# Designing a minibinder for a Pseudomonas phage tail assembly chaperone-like domain

How can a small protein settle onto a surface that is partly charged and partly greasy? The site considered here mixes acidic side chains with prolines and other nonpolar residues, spread over helices and loops. Covering nonpolar surface is generally favorable, but taking water away from a charge is costly unless a partner replaces it.

The target is a phage tail assembly chaperone-like domain-containing protein from an unclassified Pseudomonas, possibly just one domain of it. The binder is a helical protein of 90 residues. All structures and changes in binding described here come from computation, not experiment.

Target sequence: MPALVDVADQDDERAADEERYWRDTEIESIKWLRERHRDETEQAQKNTLTVDQYKELLAYIQTLRDWPQLEGFPGAEHRPVAPPWIAEHIRSGH

Starting binder: SLRREERRLMRRILRELRKYGLSERRFREAIREIKREKRRKSRSELFRALRQLQQWAYVEARKKGKGFSYEAMQRLSRAMVRLLDVILAQ

Backbone model:
Amino acid sequence: MPALVDVADQDDERAADEERYWRDTEIESIKWLRERHRDETEQAQKNTLTVDQYKELLAYIQTLRDWPQLEGFPGAEHRPVAPPWIAEHIRSGH
Amino acid sequence: SLRREERRLMRRILRELRKYGLSERRFREAIREIKREKRRKSRSELFRALRQLQQWAYVEARKKGKGFSYEAMQRLSRAMVRLLDVILAQ
């Protein structure tokens, strides 16, 4: 009987897939900040991000990678918190 | 009980705010406002208010610099989400 399929397991799997997709998309949207910082450092240019901002960016990216193993996954409300200053850089297109 | 869990989470959060020198009064006032509005506003609207509180804590703790780390702020932010969940379950 198909009624024995656990609907709750399917919903959990869908939510987990959605959160992995969100996580991948979030990393993709901000990794250019990391690459720019590296380029600026290699070229002896003034970095756009402060040292503290760069450290926070790296910690955020690593936490995003770990999201499926964190408490609260796959609840969207429990998503890793972005450093507040990131939105300013995304809005500027850089 | 949910009320006991709420008190436990409040004590935990206030302890962390005190560690950073952040206003316990401001946090308590924000939570009281959320409690007053929980029957009128959607879950989504209430979580938006909570995100503003998380941002306030992050920015202020970073400015004060007392043992700031992204990981500690993430743990504090998650405790705030848990607190809201417990409040809404009542």

Each candidate is made from, and compared with, the best design so far, called the parent sequence.

## The target helix and its neighboring prolines

In the binder's fourth helix, Y70 rests against target A59, Y60, T63 and P83 and hydrogen-bonds to the backbone of target V81. What happens with Y to E at position 70? The swap is expected to hurt badly, and no reliable bound arrangement emerges. Glutamate probably cannot replace the ring's broad surface, and it brings negative charge to an acidic site.

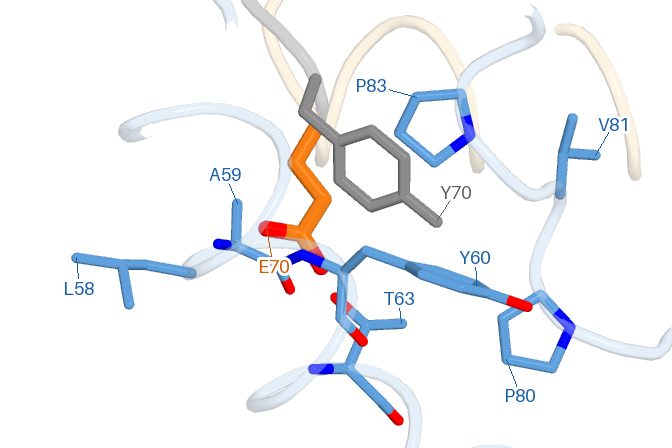
Y to E at position 70, overlaid on the parent's pose near target A59, Y60, T63 and P83, with the old side chain gray, the new one orange and target residues blue. Throughout, dashed lines are the polar contacts of just the one model drawn; the text follows the consensus of the predictions, so the two can differ.

Binder R62, in the third helix, lies against target E56 and forms a salt bridge with it. How does R to Y at position 62 fare? It ranks far lower, and its placement on the target is uncertain. Tyrosine can donate a hydrogen bond but cannot balance the acid's charge, which may be the problem.

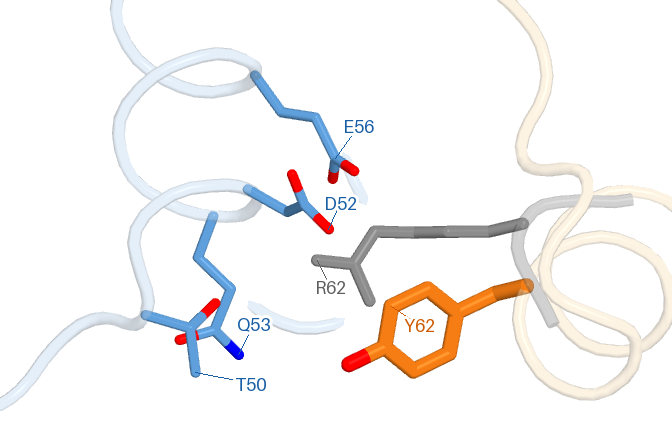
R to Y at position 62, overlaid on the parent's pose near target D52 and E56.

Binder M73 has no consistent contact with the target. Does M to F at position 73 make a difference? The ranking is essentially unchanged, so the parent sequence stays. The new ring reaches target V81 and P84, and binder S77 also meets target V81. However, binder Y58, V59 and R62 lose their packing against target P83, P84 and E56, respectively, so gains and losses may cancel.

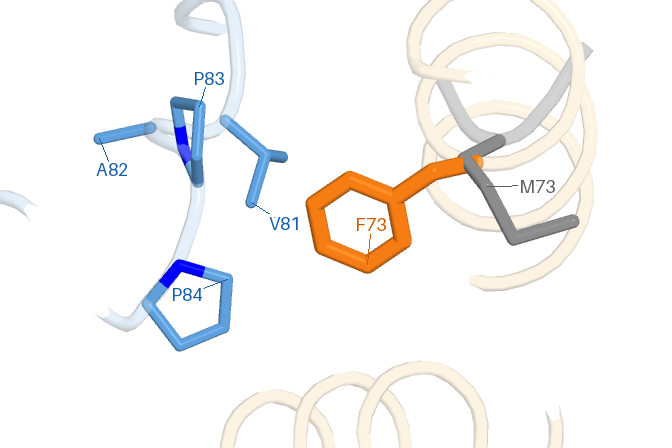
M to F at position 73, beside target V81, P83 and P84.

Binder Y70 spans the target helix around A59 and the loop around P83. What about Y to I at position 70? This candidate ranks much lower and yields no trustworthy complex. Nonpolar character alone seems insufficient, since isoleucine lacks tyrosine's reach, flat face and hydroxyl.

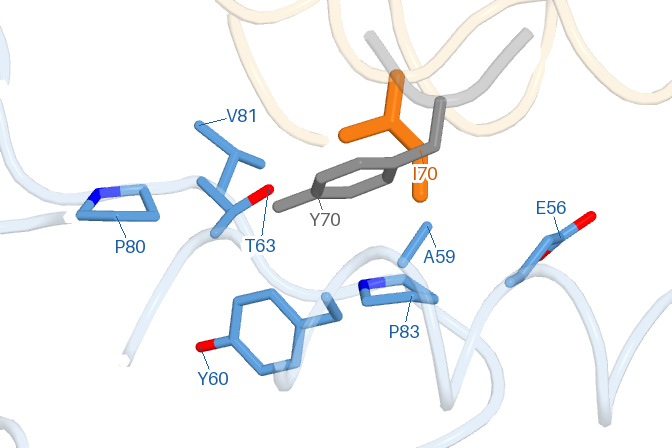
Y to I at position 70, with target A59, Y60, T63, V81 and P83.

## The target loop and the acid E56

The binder's own V81 sits against target E77 and H78. With an acid so close, what does V to K at position 81 do? It is expected to hurt severely, leaving the binding geometry unresolved. A compact side chain may fit here where a long, charged one cannot.

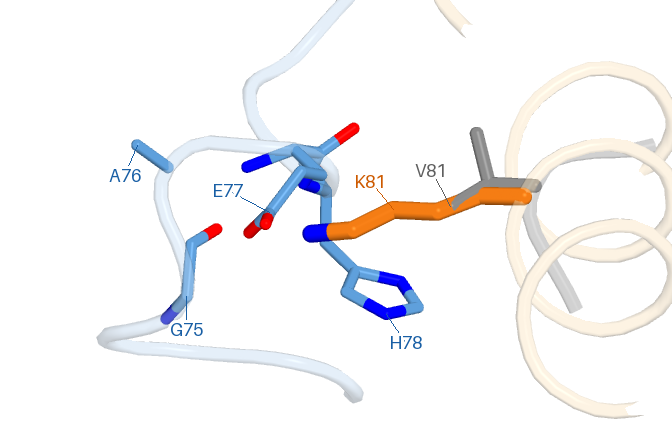
V to K at binder position 81, overlaid on the parent's pose near target E77 and H78.

Binder Y58 hydrogen-bonds to target E56 and lies against E56, P83 and P84, while binder R78 only grazes target L70 and E71. How do Y to R at position 58 and R to Q at position 78 fare together? The pair ranks far lower, with no dependable docking. Losing the ring beside the prolines is a plausible cause, but this candidate cannot separate the swaps.

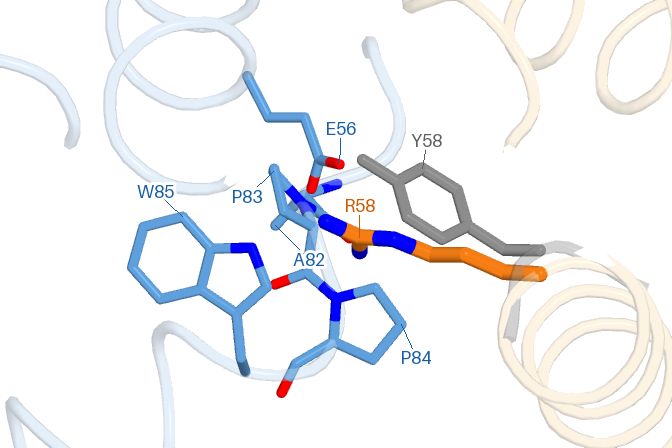
Y to R at position 58, overlaid on the parent's pose near target E56, P83 and P84.

Binder R62 pairs with target E56. Is R to N at position 62, which keeps a polar group, a useful trade? It is expected to hurt greatly, and the complex becomes uncertain. Asparagine is short and, like tyrosine, neutral, which suggests that this position needs positive charge.

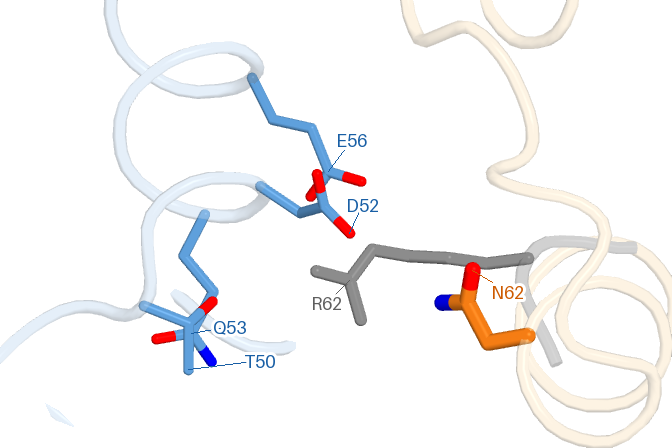
R to N at position 62, near target D52 and E56.

Binder Y58 touches both target E56 and the prolines P83 and P84. What follows from V in its place, with Y to V at position 58? The candidate falls far below the parent sequence and has no well-defined bound position. Valine offers no side-chain hydrogen bond and is probably too short to span these residues.

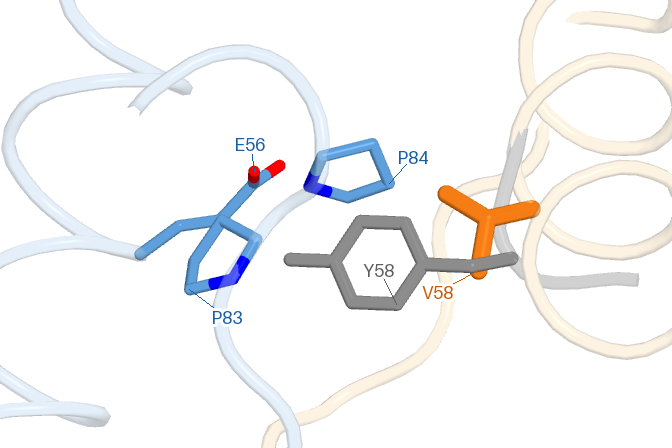
Y to V at position 58, overlaid on the parent's pose near target E56, P83 and P84.

How does Y to R at position 58 do alone, given that the binder's tyrosine meets both target E56 and the prolines? It too ranks far lower, without a credible complex. This swap is therefore enough to account for the earlier pair's result. Arginine could pair with E56, but likely covers the prolines less well than an aromatic ring.

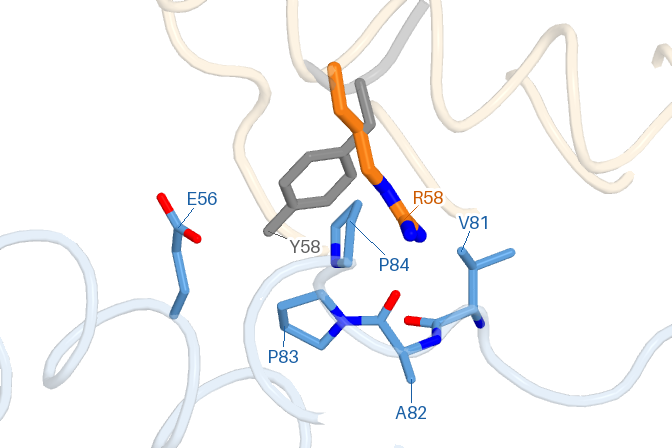
Y to R at position 58 as a single swap, overlaid on the parent's pose near target E56, P83 and P84.

Binder F47 leans on target E77, and binder R78 brushes target L70 and E71. What comes of F to R at position 47 with R to K at position 78? Together they are expected to hurt substantially, and no placement is convincing. Removing the ring is the more drastic chemical change, though either swap could be responsible.

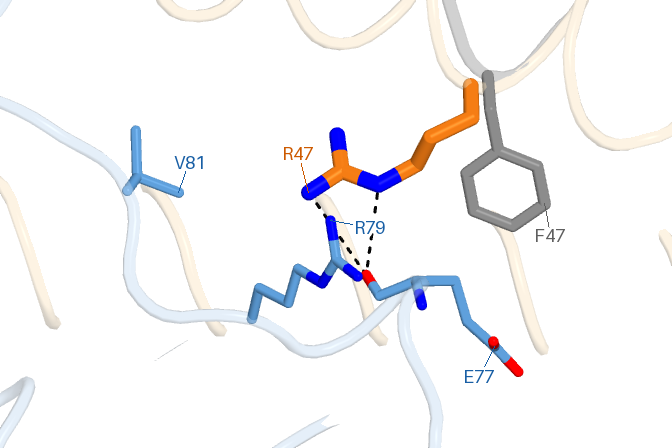
F to R at position 47, near target E77, R79 and V81.

## Around binder positions 64 and 73

Neither K64 nor M73 of the binder holds a regular target contact. What happens when K to A at position 64 joins M to F at position 73? This candidate ranks higher and becomes the parent sequence. F73 again meets target V81 and P84, with the same neighboring gains and losses as before, and binder Y70 now also touches target E56.

Because F73 alone made little difference, A64 appears to matter, either by itself or with F73. It has no steady target contact, so the contacts do not explain its role. Alanine's preference for helices is one possibility.

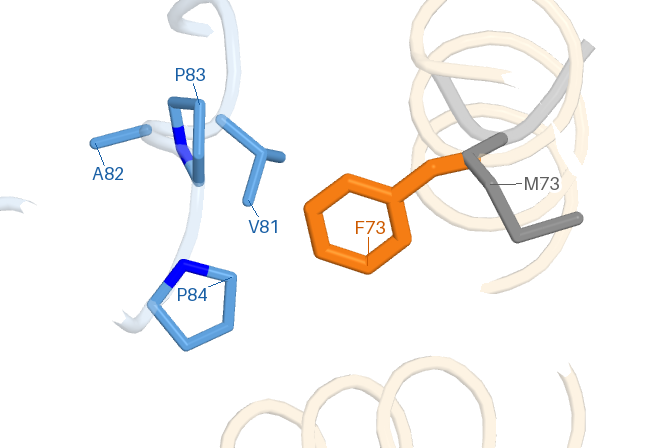
M to F at position 73 in the paired candidate, beside target V81, P83 and P84.

Binder Y70 now contacts target E56, A59, Y60, P83 and the V81 backbone, while binder F73 covers target V81 and P84. How do Y to A at position 70 and F to L at position 73 compare? The candidate ranks far lower, and its binding mode cannot be pinned down. Losing Y70 could suffice, judging by the other swaps there, so leucine's own effect is unknown.

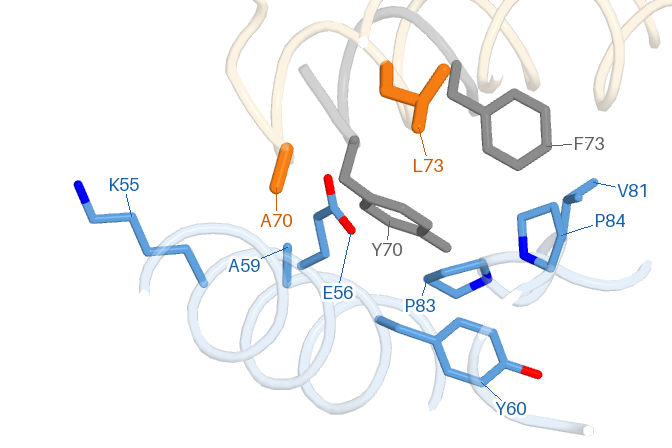
Y to A at position 70 and F to L at position 73, with target A59, Y60, V81, P83 and P84.

## Target E71, E77 and H78, and the binder's first helix

Binder R82 forms a salt bridge with target E71, and binder D85 hydrogen-bonds to target H78. What is the effect of R to L at position 82 plus D to E at position 85? The pair is expected to help greatly, and both swaps are carried forward.

L82 gives up the salt bridge and only skims target H78, while the longer E85 keeps the hydrogen bond and also rests against that histidine. Binder Y70 gains contact with target T63 and V81. Binder R78 settles against target E71 and loses a hydrogen bond to the target H78 backbone. A better overall fit may outweigh the lost charge pair, but neither swap can claim the credit alone.

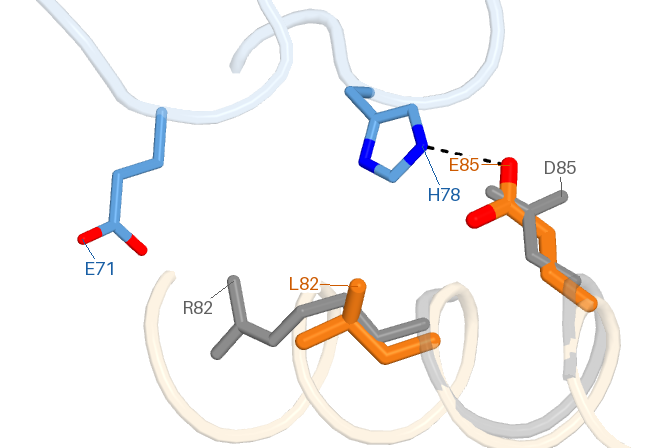
R to L at position 82 and D to E at position 85, beside target E71 and H78.

Binder R12, in the first helix, has no lasting target contact. Does reversing its charge, with R to E at position 12, matter? The ranking stays about level, and the swap is not kept. E12 also stays clear of the target, which probably explains the indifference.

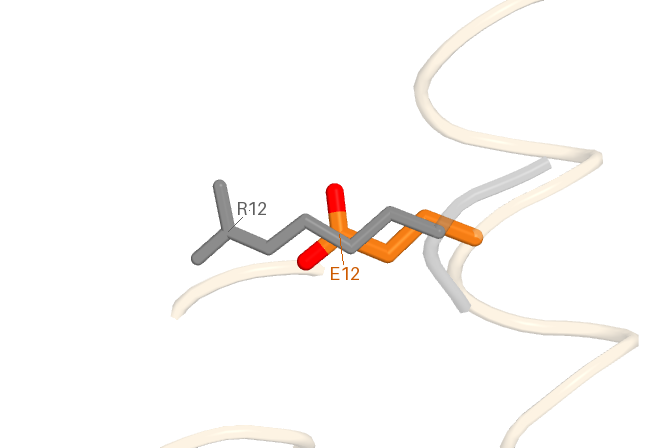
R to E at position 12, with no target residue close enough to draw.

Binder A64 makes no steady contact, and binder L82 lightly touches target H78. What if A to K at position 64 and L to R at position 82 restore the original residues? The candidate ranks much lower. The salt bridge to target E71 returns, as does binder R78's hydrogen bond to the target H78 backbone. Yet R78 loses its packing against E71, and binder Y70 loses its packing against target T63 and V81. E85 is still present, so it apparently cannot sustain the improvement without A64, L82 or both.

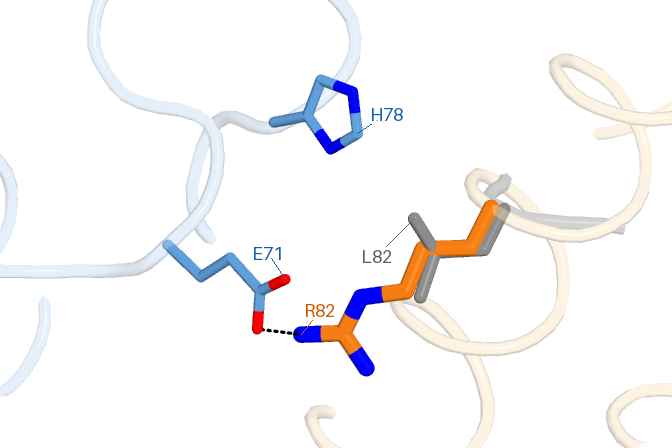
L to R at position 82, near target E71 and H78.

Binder F47 contacts target E77, and binder E85 holds target H78. How do F to L at position 47 and E to F at position 85 fare? They are expected to hurt considerably. L47 falls out of contact, and F85 meets target E77 instead of H78. Binder R43 loses its salt bridge to E77, and binder Y70 its packing against target T63 and V81. Binder R78 regains its bond to the H78 backbone, but that seems poor compensation for losses that either swap might cause.

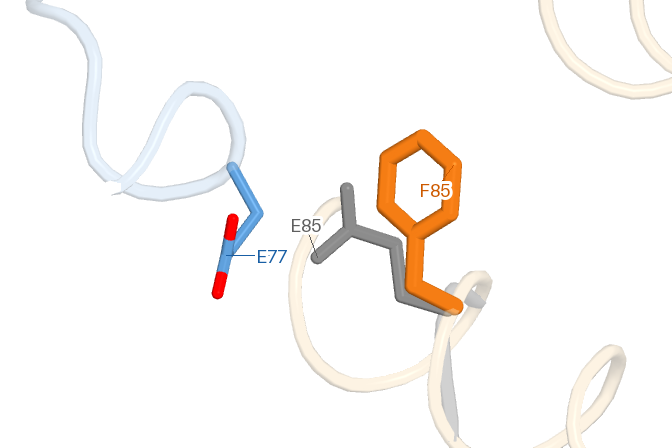
E to F at position 85, with the old binder overlaid on the new pose beside target E77.

Binder R43 makes a salt bridge to target E77, which binder F47 also touches. Where do R to Q at position 43 and F to W at position 47 leave the design? It ranks about the same, and the parent sequence stands. Q43 drops the contact, W47 stays against E77, and binder R51 gains a hydrogen bond to that residue's backbone. The salt bridge thus looks replaceable, at least in this combination.

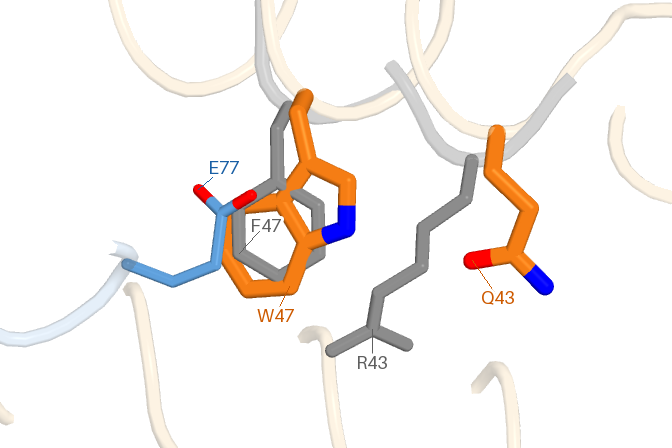
R to Q at position 43 and F to W at position 47, beside target E77.

## The acids D52 and E56

In the current parent sequence, binder R62 forms salt bridges with target D52 and E56 and also lies against D52. What does R to K at position 62 change? It is expected to help, and K62 is carried forward. Lysine keeps the salt bridges without the packing against D52. Retaining charge fits the poor showing of tyrosine and asparagine, though the contacts do not explain lysine's advantage over arginine.

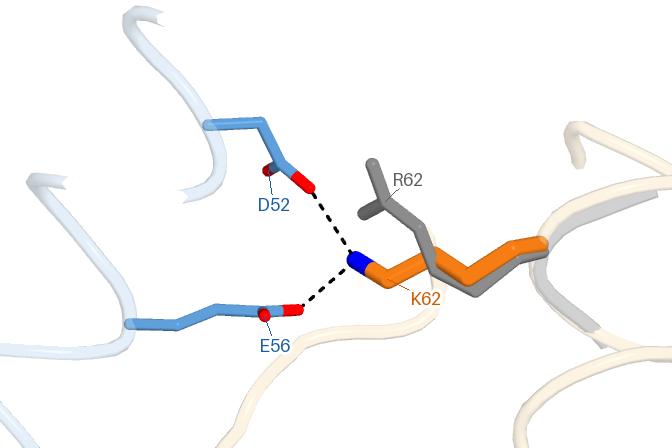
R to K at position 62, beside target D52 and E56.

Nearby, binder Y58 hydrogen-bonds to target E56 and touches E56 and P84. What does lysine do here, with Y to K at position 58? The candidate ranks far lower and produces no reliable complex. As with arginine, positive charge seems unable to replace a ring that meets both an acid and a proline.

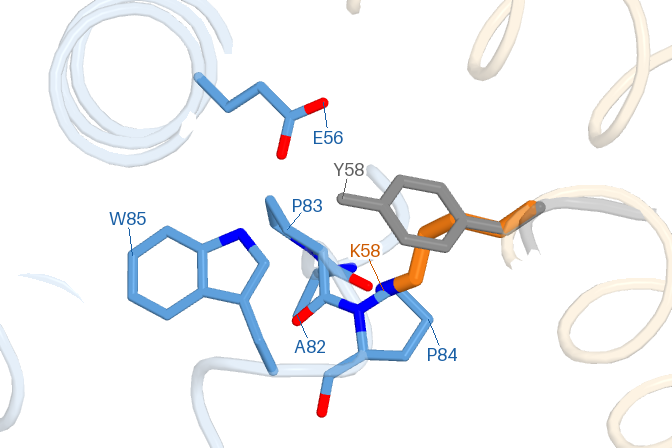
Y to K at position 58, overlaid on the parent's pose near target E56, P83 and P84.

## What this target wants

The best design carries K62, A64, F73, L82 and E85. It ranks far higher than the start, and its interface is predicted with confidence.

Final binder: SLRREERRLMRRILRELRKYGLSERRFREAIREIKREKRRKSRSELFRALRQLQQWAYVEAKKAGKGFSYEAFQRLSRAMVLLLEVILAQ

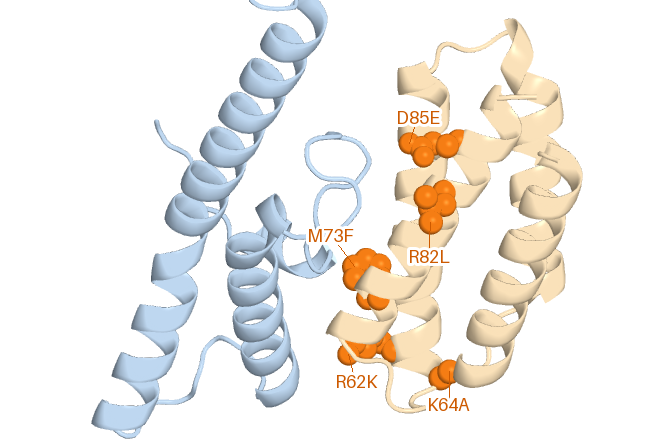
The final complex, with the target pale blue, the binder pale orange and side chains that differ from the start shown as orange spheres.

The predictions favor tyrosines at binder positions 58 and 70, each combining a broad ring with a hydrogen bond. Y58 links target E56 and P84, while Y70 spans the target helix and the loop at V81 and P83. Position 62 favors a long, positive side chain facing target D52 and E56, with lysine preferred to arginine.

Along the target loop, the predictions support compact valine at binder position 81 and, more tentatively, an aromatic residue at 47 against target E77. They favor F73, over target V81 and P84, together with A64, and L82 together with E85, beside target H78.

They argue against replacing either tyrosine with a charged or smaller aliphatic residue, neutralizing position 62, or putting lysine at 81. A nearby target acid is not reason enough to add a positive charge: at this site, shape and nonpolar contact appear to count as well.